The starting design is a nanobody that sits against a bacterial biotin/lipoyl attachment domain-containing protein, using all three CDR loops and part of its framework.

Target: MVEVRLPQLGDSVTKAVVTSWLKAEGDRVEKDEPLLEVTTDKVTVEVPAEVSGVLKEIVAKEGDHVRMDDVLCRIEEG

Starting design: DVQLVESGGGLVQPGGSLRLSCAASESFSSGSMMAWYRQGPGEQRELVAVIASNGRTNYADSVKGRFTISRDNAKNMVYLLMSNLRPEDTAVYYCNRNLRYPWGQGTQVTVSS

Co-folded model of the target and the binder:
Amino acid sequence: MVEVRLPQLGDSVTKAVVTSWLKAEGDRVEKDEPLLEVTTDKVTVEVPAEVSGVLKEIVAKEGDHVRMDDVLCRIEEG
Amino acid sequence: DVQLVESGGGLVQPGGSLRLSCAASESFSSGSMMAWYRQGPGEQRELVAVIASNGRTNYADSVKGRFTISRDNAKNMVYLLMSNLRPEDTAVYYCNRNLRYPWGQGTQVTVSS
């Protein structure tokens, strides 16, 4: 199971808010495919899948505040 | 393995313009999110501009109205058009795919009279 975490948004940016999910649990995803959007105080960015597989668990829900090391979702690779 | 090479930097006077280019080492037709970061002398690296997989753009407040990110998926190129440049825009500019390291060498932009 591969964990997807908040990407590096800048050396001083450590948190964001989950603004929308683009995929649902059970969906097939491909590497680099956008999974969700997160918003910092400056920008909204897409968070891409690290691997191809099945999106098994959404951990951070829309509206959640998330930090640099927080798990956003889990992908079963394959 | 996609590698990115930044180019187009140089010395420019305040108020001037430059277009930075970012070339990808291989074709990828799926929309990846592409971004430009910069790091000024003695500063932390900051996100400057983002173009999402669907083409939507976002900019840091410090560059809004002056910088334009664009992409040409057929050529595997991403551009940063910088207009009305100021001395505080002096930095090494880095392009990035999907907000992941490693970082390339970057391209130096120096705005000085």
């Amino acid at each position: 199971m591969v964990e997807v975490r908040l990407p590096q948004l800048g050396d001083s940016v450590t948190k964001a808010v989950v603004t929308s999910w683009l995929k649902a649990e059970g969906d097939r995803v491909e590497k680099d495919e956008p999974l969700l959007e997160v918003t910092t105080d400056k920008v909204t960015v897409e968070v891409p899948a690290e691997v191809s597989g099945v999106l098994k668990e959404i951990v951070a829900k829309e509206g959640d505040h998330v930090r640099m090391d927080d798990v956003l979702c889990r992908i079963e690779e394959g | 393995d996609v590698q990115l090479v930044e180019s187009g930097g140089g010395l420019v006077q305040p108020g001037g313009s430059l277009r930075l280019s970012c070339a990808a080492s291989e074709s990828f037709s799926s929309g990846s999110m592409m971004a430009w970061y910069r790091q000024g002398p003695g500063e932390q690296r900051e996100l400057v501009a983002v173009i999402a997989s669907n083409g939507r753009t976002n900019y840091a407040d410090s560059v809004k109205g002056r910088f334009t990110i664009s992409r040409d998926n057929a050529k595997n190129m991403v551009y940063l058009l910088m207009s009305n440049l100021r001395p505080e825009d002096t930095a090494v500019y880095y392009c990035n795919r999907n907000l992941r390291y490693p970082w390339g060498q970057g391209t130096q932009v120096t705005v000085s009279s």

Nothing here is measured in a lab: every structure and every outcome is a computed prediction. Numbering runs sequentially along each chain and follows no antibody scheme.

The binder's CDR1 and CDR2 lie along the target strand from Thr44 to Glu46, while its framework meets the loop holding Gln8 and Asp11. CDR3 covers target Pro7 and Pro48 and reaches the acidic Asp32 and Glu50.

Each mutant is made from, and compared with, the template, meaning the best design so far. Substitutions are always in the binder.

## Positions 53 and 99

Will the target be bound less tightly after changing serine 53 to arginine and leucine 99 to valine?

Result: Yes, far less tightly, by prediction. The template's Ser53 hydrogen-bonds to target Glu46, and its Leu99 rests on target Pro7 and Val45. Arginine may crowd the first site, or valine may fall short of the second, but the mutant has no reliable pose to check.

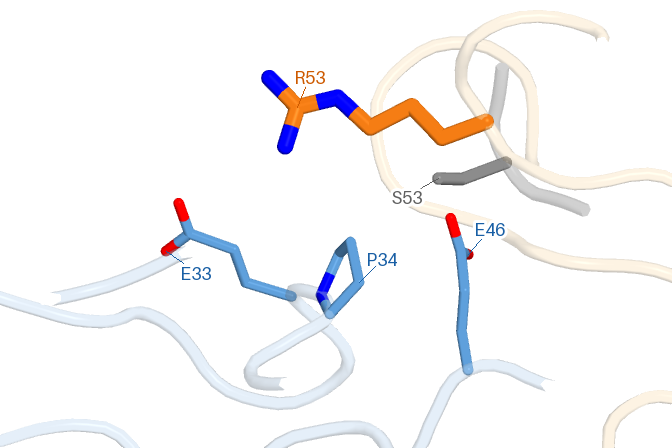
Serine 53 to arginine near target Glu33, Pro34 and Glu46, with the old side chain gray, the new one orange and target residues blue. In every panel, a dashed line is a polar contact in that particular model; the description keeps to bonds found in a majority of the models.

## Positions 58 and 99

Would changing asparagine 58 to leucine and leucine 99 to valine make a stronger or a weaker candidate?

Result: Much weaker, the prediction suggests. Asn58 in CDR2 hydrogen-bonds to the backbone of target Thr44, which a leucine side chain cannot do. The pose is again uncertain. Valine 99 appears in both setbacks, making it a suspect, though it is not tested alone.

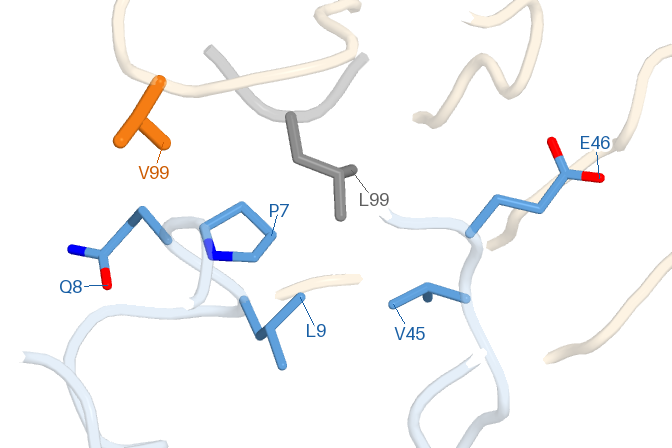
Leucine 99 to valine, laid onto the template's pose near target Pro7 and Val45.

## Positions 53 and 99 again

Does changing serine 53 to asparagine and leucine 99 to phenylalanine leave the target bound more firmly?

Result: No, about as firmly in the model. Asn53 loses serine's bonds to target Glu46, but binder Arg56 gains a salt bridge there. Phe99 keeps target Pro7 and Val45 and adds Leu9 and Pro48, while binder Ala52 and Asn58 lose some packing. Gains and losses may cancel, and the template stays.

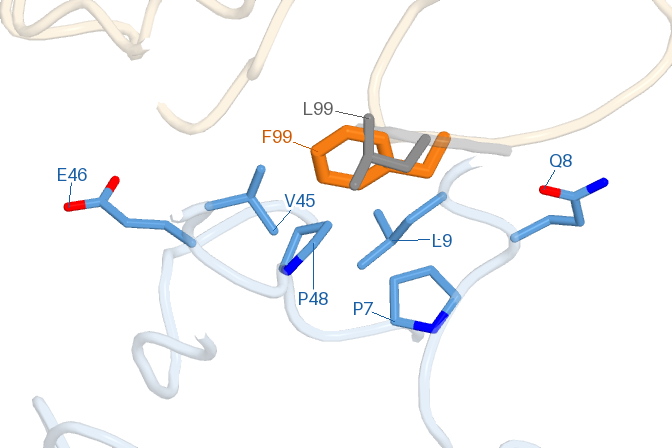
Leucine 99 to phenylalanine among target Pro7, Leu9, Val45 and Pro48.

## Position 100

Will the target be bound less tightly after changing arginine 100 to threonine?

Result: No, about equally tightly, as computed, so the template is unchanged. Arg100 in CDR3 forms salt bridges with target Asp32 and Glu50, touches Pro48 and bonds to the backbone of Ala49. Threonine holds none of these. Exposed salt bridges compete with water, which may be why they seem dispensable.

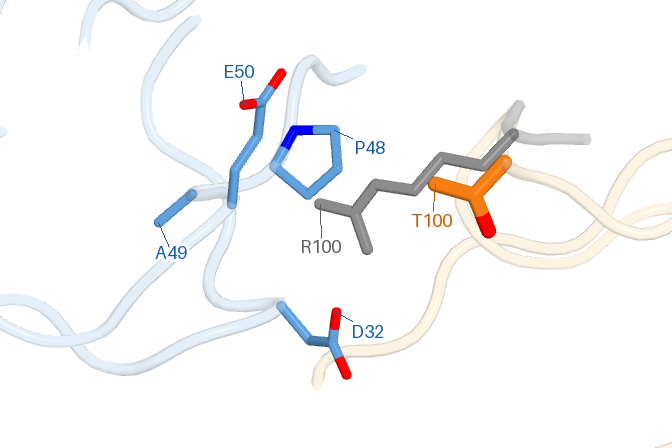
Arginine 100 to threonine beside target Asp32, Pro48, Ala49 and Glu50.

## Position 59

Would changing tyrosine 59 to threonine make a stronger or a weaker candidate?

Result: Neither; it is predicted to be about equivalent and is not kept. Tyr59 in CDR2 only grazes target Lys42 and Val43, and threonine still brushes Lys42, so there is apparently little to lose.

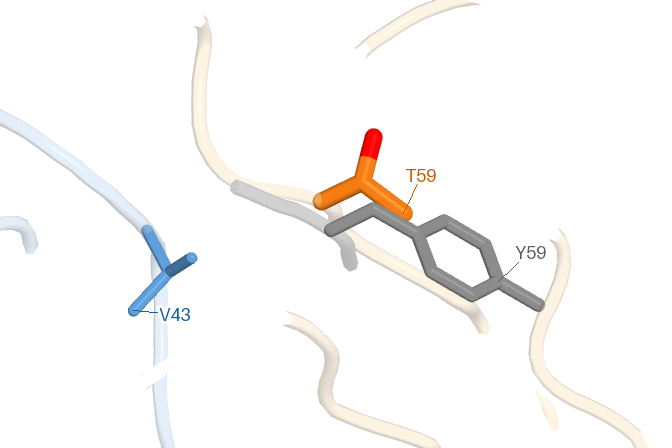
Tyrosine 59 to threonine near target Val43.

## Positions 56, 98 and 100

Is the target held more firmly after changing arginine 56 to asparagine, asparagine 98 to tryptophan and arginine 100 to histidine?

Result: No, far less firmly by prediction, with no dependable pose. Arg56 can no longer supply its salt bridge to target Glu37. A bulky ring replaces Asn98, which bonds to target Asp32 and lies against Pro48. Since Arg100 is replaceable by threonine, the other two substitutions look more suspect.

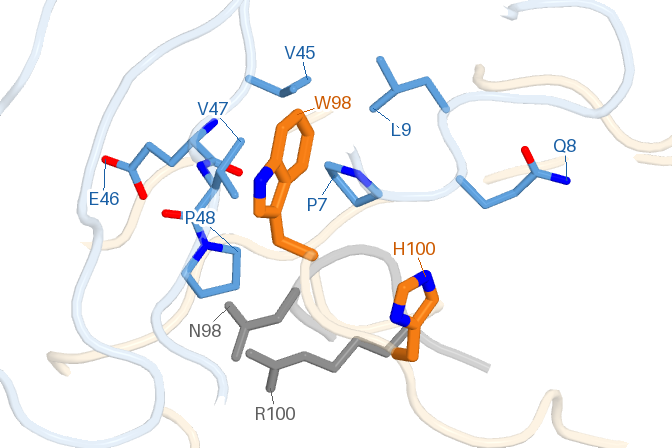
Asparagine 98 to tryptophan and arginine 100 to histidine, laid onto the template's pose near target Pro7, Val45 and Pro48.

## Position 98

Will the target be bound less tightly after changing asparagine 98 to glycine?

Result: Yes, far less tightly in the model, and no convincing pose emerges. This lone substitution shows that position 98 matters. Glycine has no side chain to meet target Asp32 or Pro48, and its flexibility may also loosen CDR3.

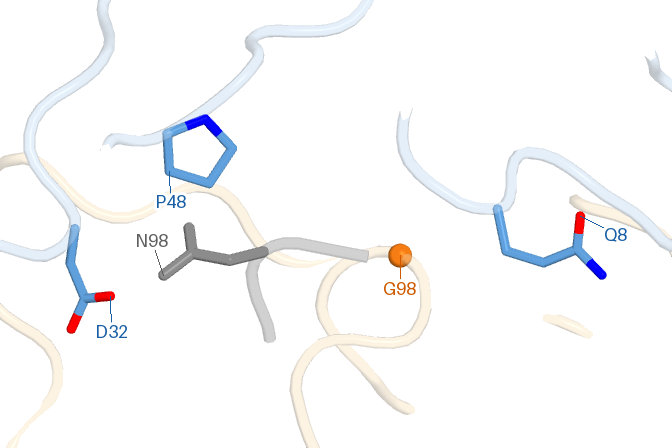
Asparagine 98 to glycine, laid onto the template's pose near target Gln8, Asp32 and Pro48.

## Positions 33, 54 and 99

Would changing methionine 33 to tyrosine, asparagine 54 to isoleucine and leucine 99 to isoleucine make a stronger or a weaker candidate?

Result: Much weaker, as predicted, with the pose unresolved. Met33 in CDR1 lies on target Val45 and Glu46, where a rigid ring may not fit, while Asn54 only skims Glu46. Like valine, isoleucine branches close to the backbone, which may suit position 99 poorly. The effects cannot be separated.

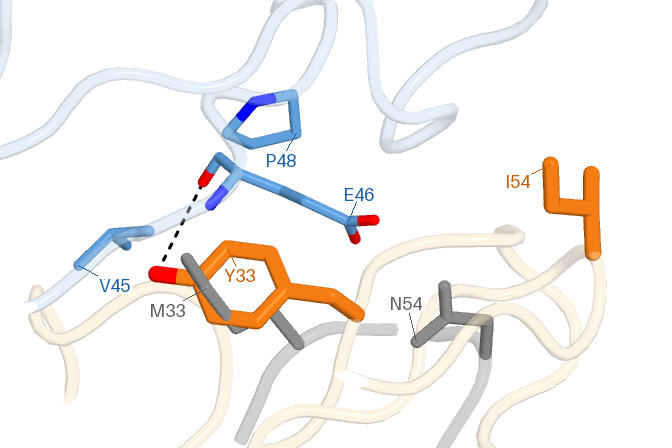
Methionine 33 to tyrosine and asparagine 54 to isoleucine near target Val45, Glu46 and Pro48.

## Position 52

Does changing alanine 52 to leucine leave the target bound more firmly?

Result: Yes, far more firmly by prediction, and this mutant becomes the template. Alanine in CDR2 touches only target Glu46, whereas leucine also reaches Val45, probably filling spare room with nonpolar contact. Framework Tyr37 also gains a hydrogen bond to the backbone of target Leu9.

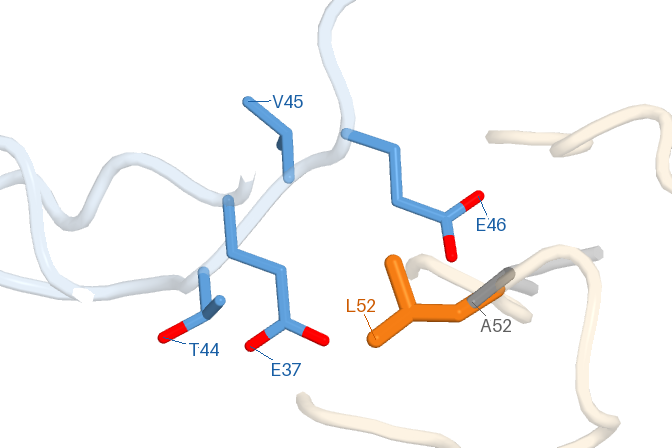
Alanine 52 to leucine beside target Glu37, Thr44, Val45 and Glu46.

## Positions 29, 33 and 58

Will the target be bound less tightly after changing serine 29 to phenylalanine, methionine 33 to glutamine and asparagine 58 to aspartate?

Result: No, more tightly in the model, and all three enter the template. Gln33 gives up methionine's contact with target Val45 but hydrogen-bonds to the backbone of Glu46. Asp58 keeps the bond to target Thr44, and position 29 stays clear of the target. Binder Tyr37 shifts its bond from target Leu9 to Gln8, and Leu99 gains a backbone bond to Gln8. These polar contacts may explain the gain, though no single substitution can be credited.

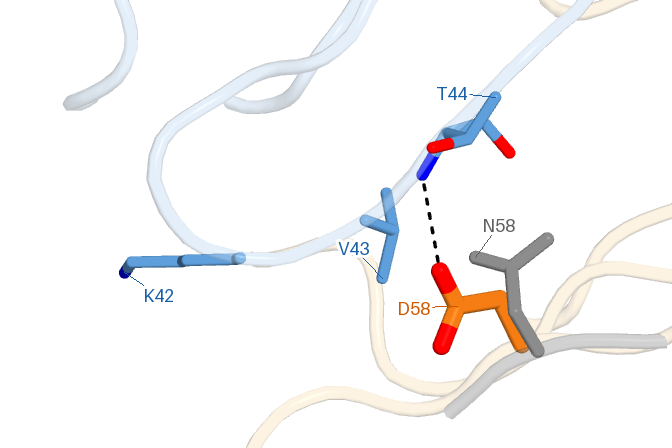
Asparagine 58 to aspartate beside target Lys42, Val43 and Thr44.

## Positions 99 and 100

Would changing leucine 99 to alanine and arginine 100 to proline make a stronger or a weaker candidate?

Result: Much weaker, as computed. Alanine loses target Pro7, Val45 and the backbone bond to Gln8. Proline abandons target Asp32 and Ala49 and may distort the loop. Binder Tyr37 also loses its bond to Gln8, and new polar contacts elsewhere apparently fail to compensate.

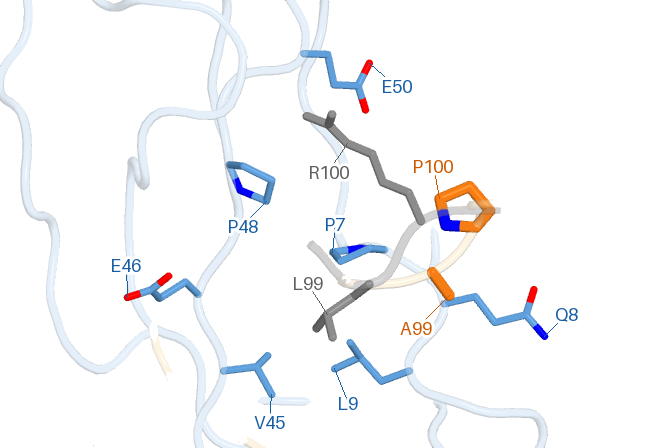
Leucine 99 to alanine and arginine 100 to proline near target Pro7, Gln8, Val45 and Pro48.

## Positions 28 and 101

Is the target held more firmly after changing phenylalanine 28 to lysine and tyrosine 101 to glycine?

Result: Yes, more firmly by prediction, so both join the template. Position 28 in CDR1 has no lasting target contact either way, and glycine merely removes Tyr101's faint touch on target Gln8. The contacts do not explain this gain.

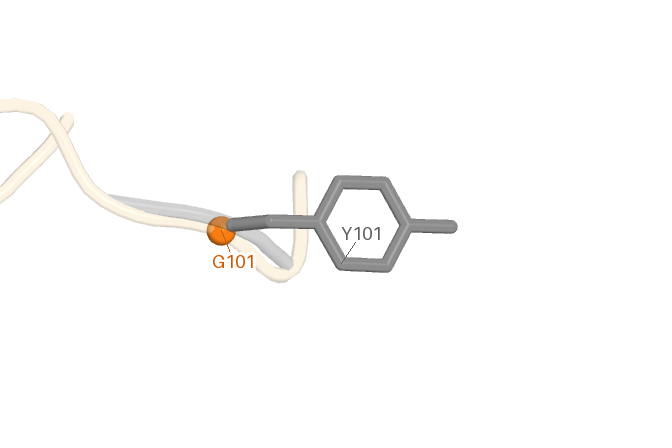
Tyrosine 101 to glycine, with no target residue close enough to be drawn.

## Positions 28 and 33

Will the target be bound less tightly after changing lysine 28 back to phenylalanine and glutamine 33 back to methionine?

Result: Yes, far less tightly in the model. Methionine regains target Val45 but cannot make glutamine's hydrogen bond to the Glu46 backbone. Binder Val50 loses target Val45, and Tyr37 loses its bond to Gln8. This suggests glutamine is useful, although position 28, still out of contact, may contribute.

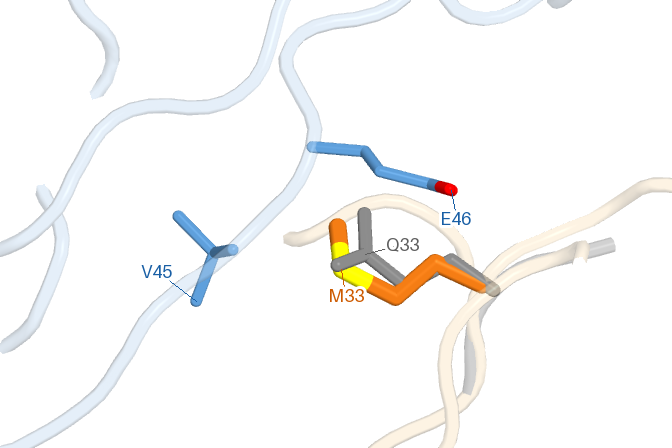
Glutamine 33 to methionine beside target Val45 and Glu46.

## Positions 52, 99 and 100

Would changing leucine 52 to alanine, leucine 99 to arginine and arginine 100 to glycine make a stronger or a weaker candidate?

Result: Much weaker, the prediction indicates. Ala52 no longer reaches target Val45, undoing an earlier gain. Arg99 takes over Arg100's salt bridge to target Asp32 but leaves Pro7, Val45 and the Gln8 backbone, while Gly100 only brushes Gln8. Charge pairing seems a poor replacement for the lost packing.

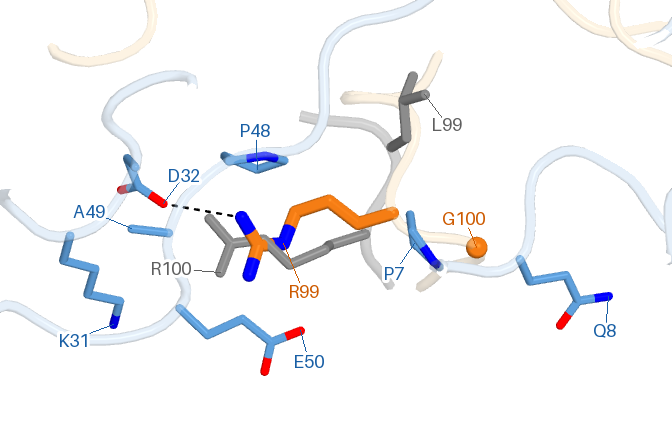
Leucine 99 to arginine and arginine 100 to glycine near target Pro7, Gln8, Asp32 and Pro48.

## Positions 32 and 100

Does changing serine 32 to isoleucine and arginine 100 to valine leave the target bound more firmly?

Result: Yes, more firmly as computed, and both enter the template. Binder Ile32 rests against target Asp32, where serine makes no lasting contact. Val100 trades the salt bridge for packing on target Pro7, Pro48 and Glu50. Binder Leu99 and Gly101 gain bonds to target Gln8, and Asn98 gains one to the Asp32 backbone. Nonpolar contact may seat CDR3 more closely, though either substitution could be responsible.

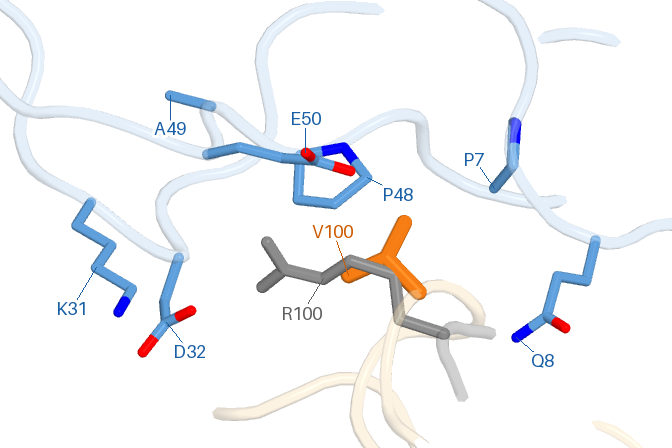
Arginine 100 to valine among target Pro7, Asp32, Pro48 and Glu50.

## Positions 97, 99 and 100

Will the target be bound less tightly after changing arginine 97 to tyrosine, leucine 99 to phenylalanine and valine 100 to aspartate?

Result: Yes, far less tightly by prediction. Tyr97 loses arginine's salt bridge to target Asp32, and Asp100 gives up valine's packing while bringing a negative charge near that same acid. Phe99 still covers target Pro7 and Val45 but loses the bonds to Gln8. Since phenylalanine is tolerated in an earlier mutant, the changes at 97 and 100 are likelier causes.

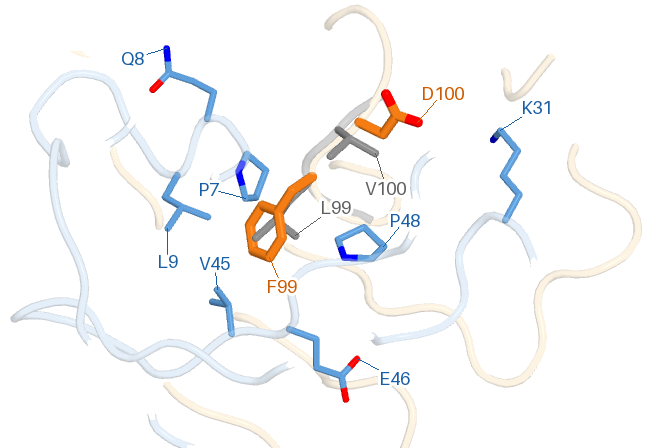
Leucine 99 to phenylalanine and valine 100 to aspartate near target Pro7, Gln8, Val45 and Pro48.

## Positions 50, 53 and 98

Would changing valine 50 to tyrosine, serine 53 to tyrosine and asparagine 98 to phenylalanine make a stronger or a weaker candidate?

Result: Much weaker in the model, with no trustworthy pose. Three rings replace compact residues: Val50 on target Val45, Ser53 at Glu46, and Asn98 between Asp32 and Pro48. Crowding and lost hydrogen bonds are plausible causes.

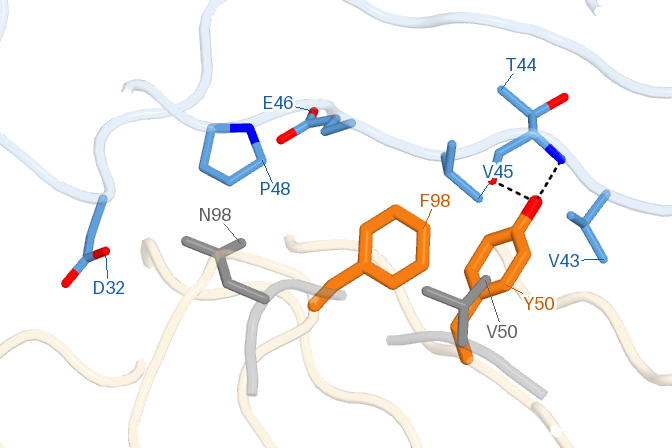
Asparagine 98 to phenylalanine and valine 50 to tyrosine near target Asp32, Val45 and Pro48.

## What this target wants

The best design overall carries Lys28, Phe29, Ile32, Gln33, Leu52, Asp58, Val100 and Gly101. Its interface is confidently modelled, and it is predicted to bind far better than the start.

Final design: DVQLVESGGGLVQPGGSLRLSCAASESKFSGIQMAWYRQGPGEQRELVAVILSNGRTDYADSVKGRFTISRDNAKNMVYLLMSNLRPEDTAVYYCNRNLVGPWGQGTQVTVSS

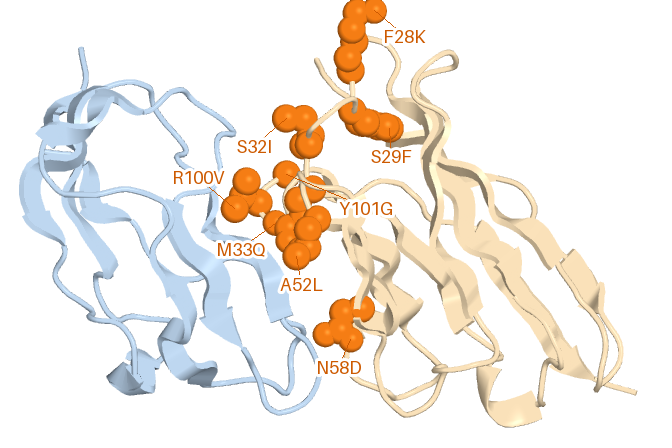
The whole final complex, with the target pale blue, the binder pale orange and side chains that differ from the start as orange spheres.

The predictions favor nonpolar cover for target Val45, Pro7 and Pro48, supplied by binder Val50, Leu52, Leu99 and Val100. Leucine at 52 is the clearest single gain.

Around that patch, they favor compact polar partners: binder Gln33 and Ser53 for target Glu46, Asp58 for the Thr44 backbone, and Asn98 with the positive Arg97 for Asp32. Binder Tyr37, Trp103 and CDR3 hydrogen-bond to target Gln8, while the backbone of Arg45 holds Asp11. Tyrosine at 59 and arginine at 100 appear optional.

They disfavor glycine at 98. Less certainly, because these come in combinations, they disfavor small, beta-branched or charged residues at 99, large rings at 33, 50, 53 and 98, and a negative charge at 100 beside target Asp32.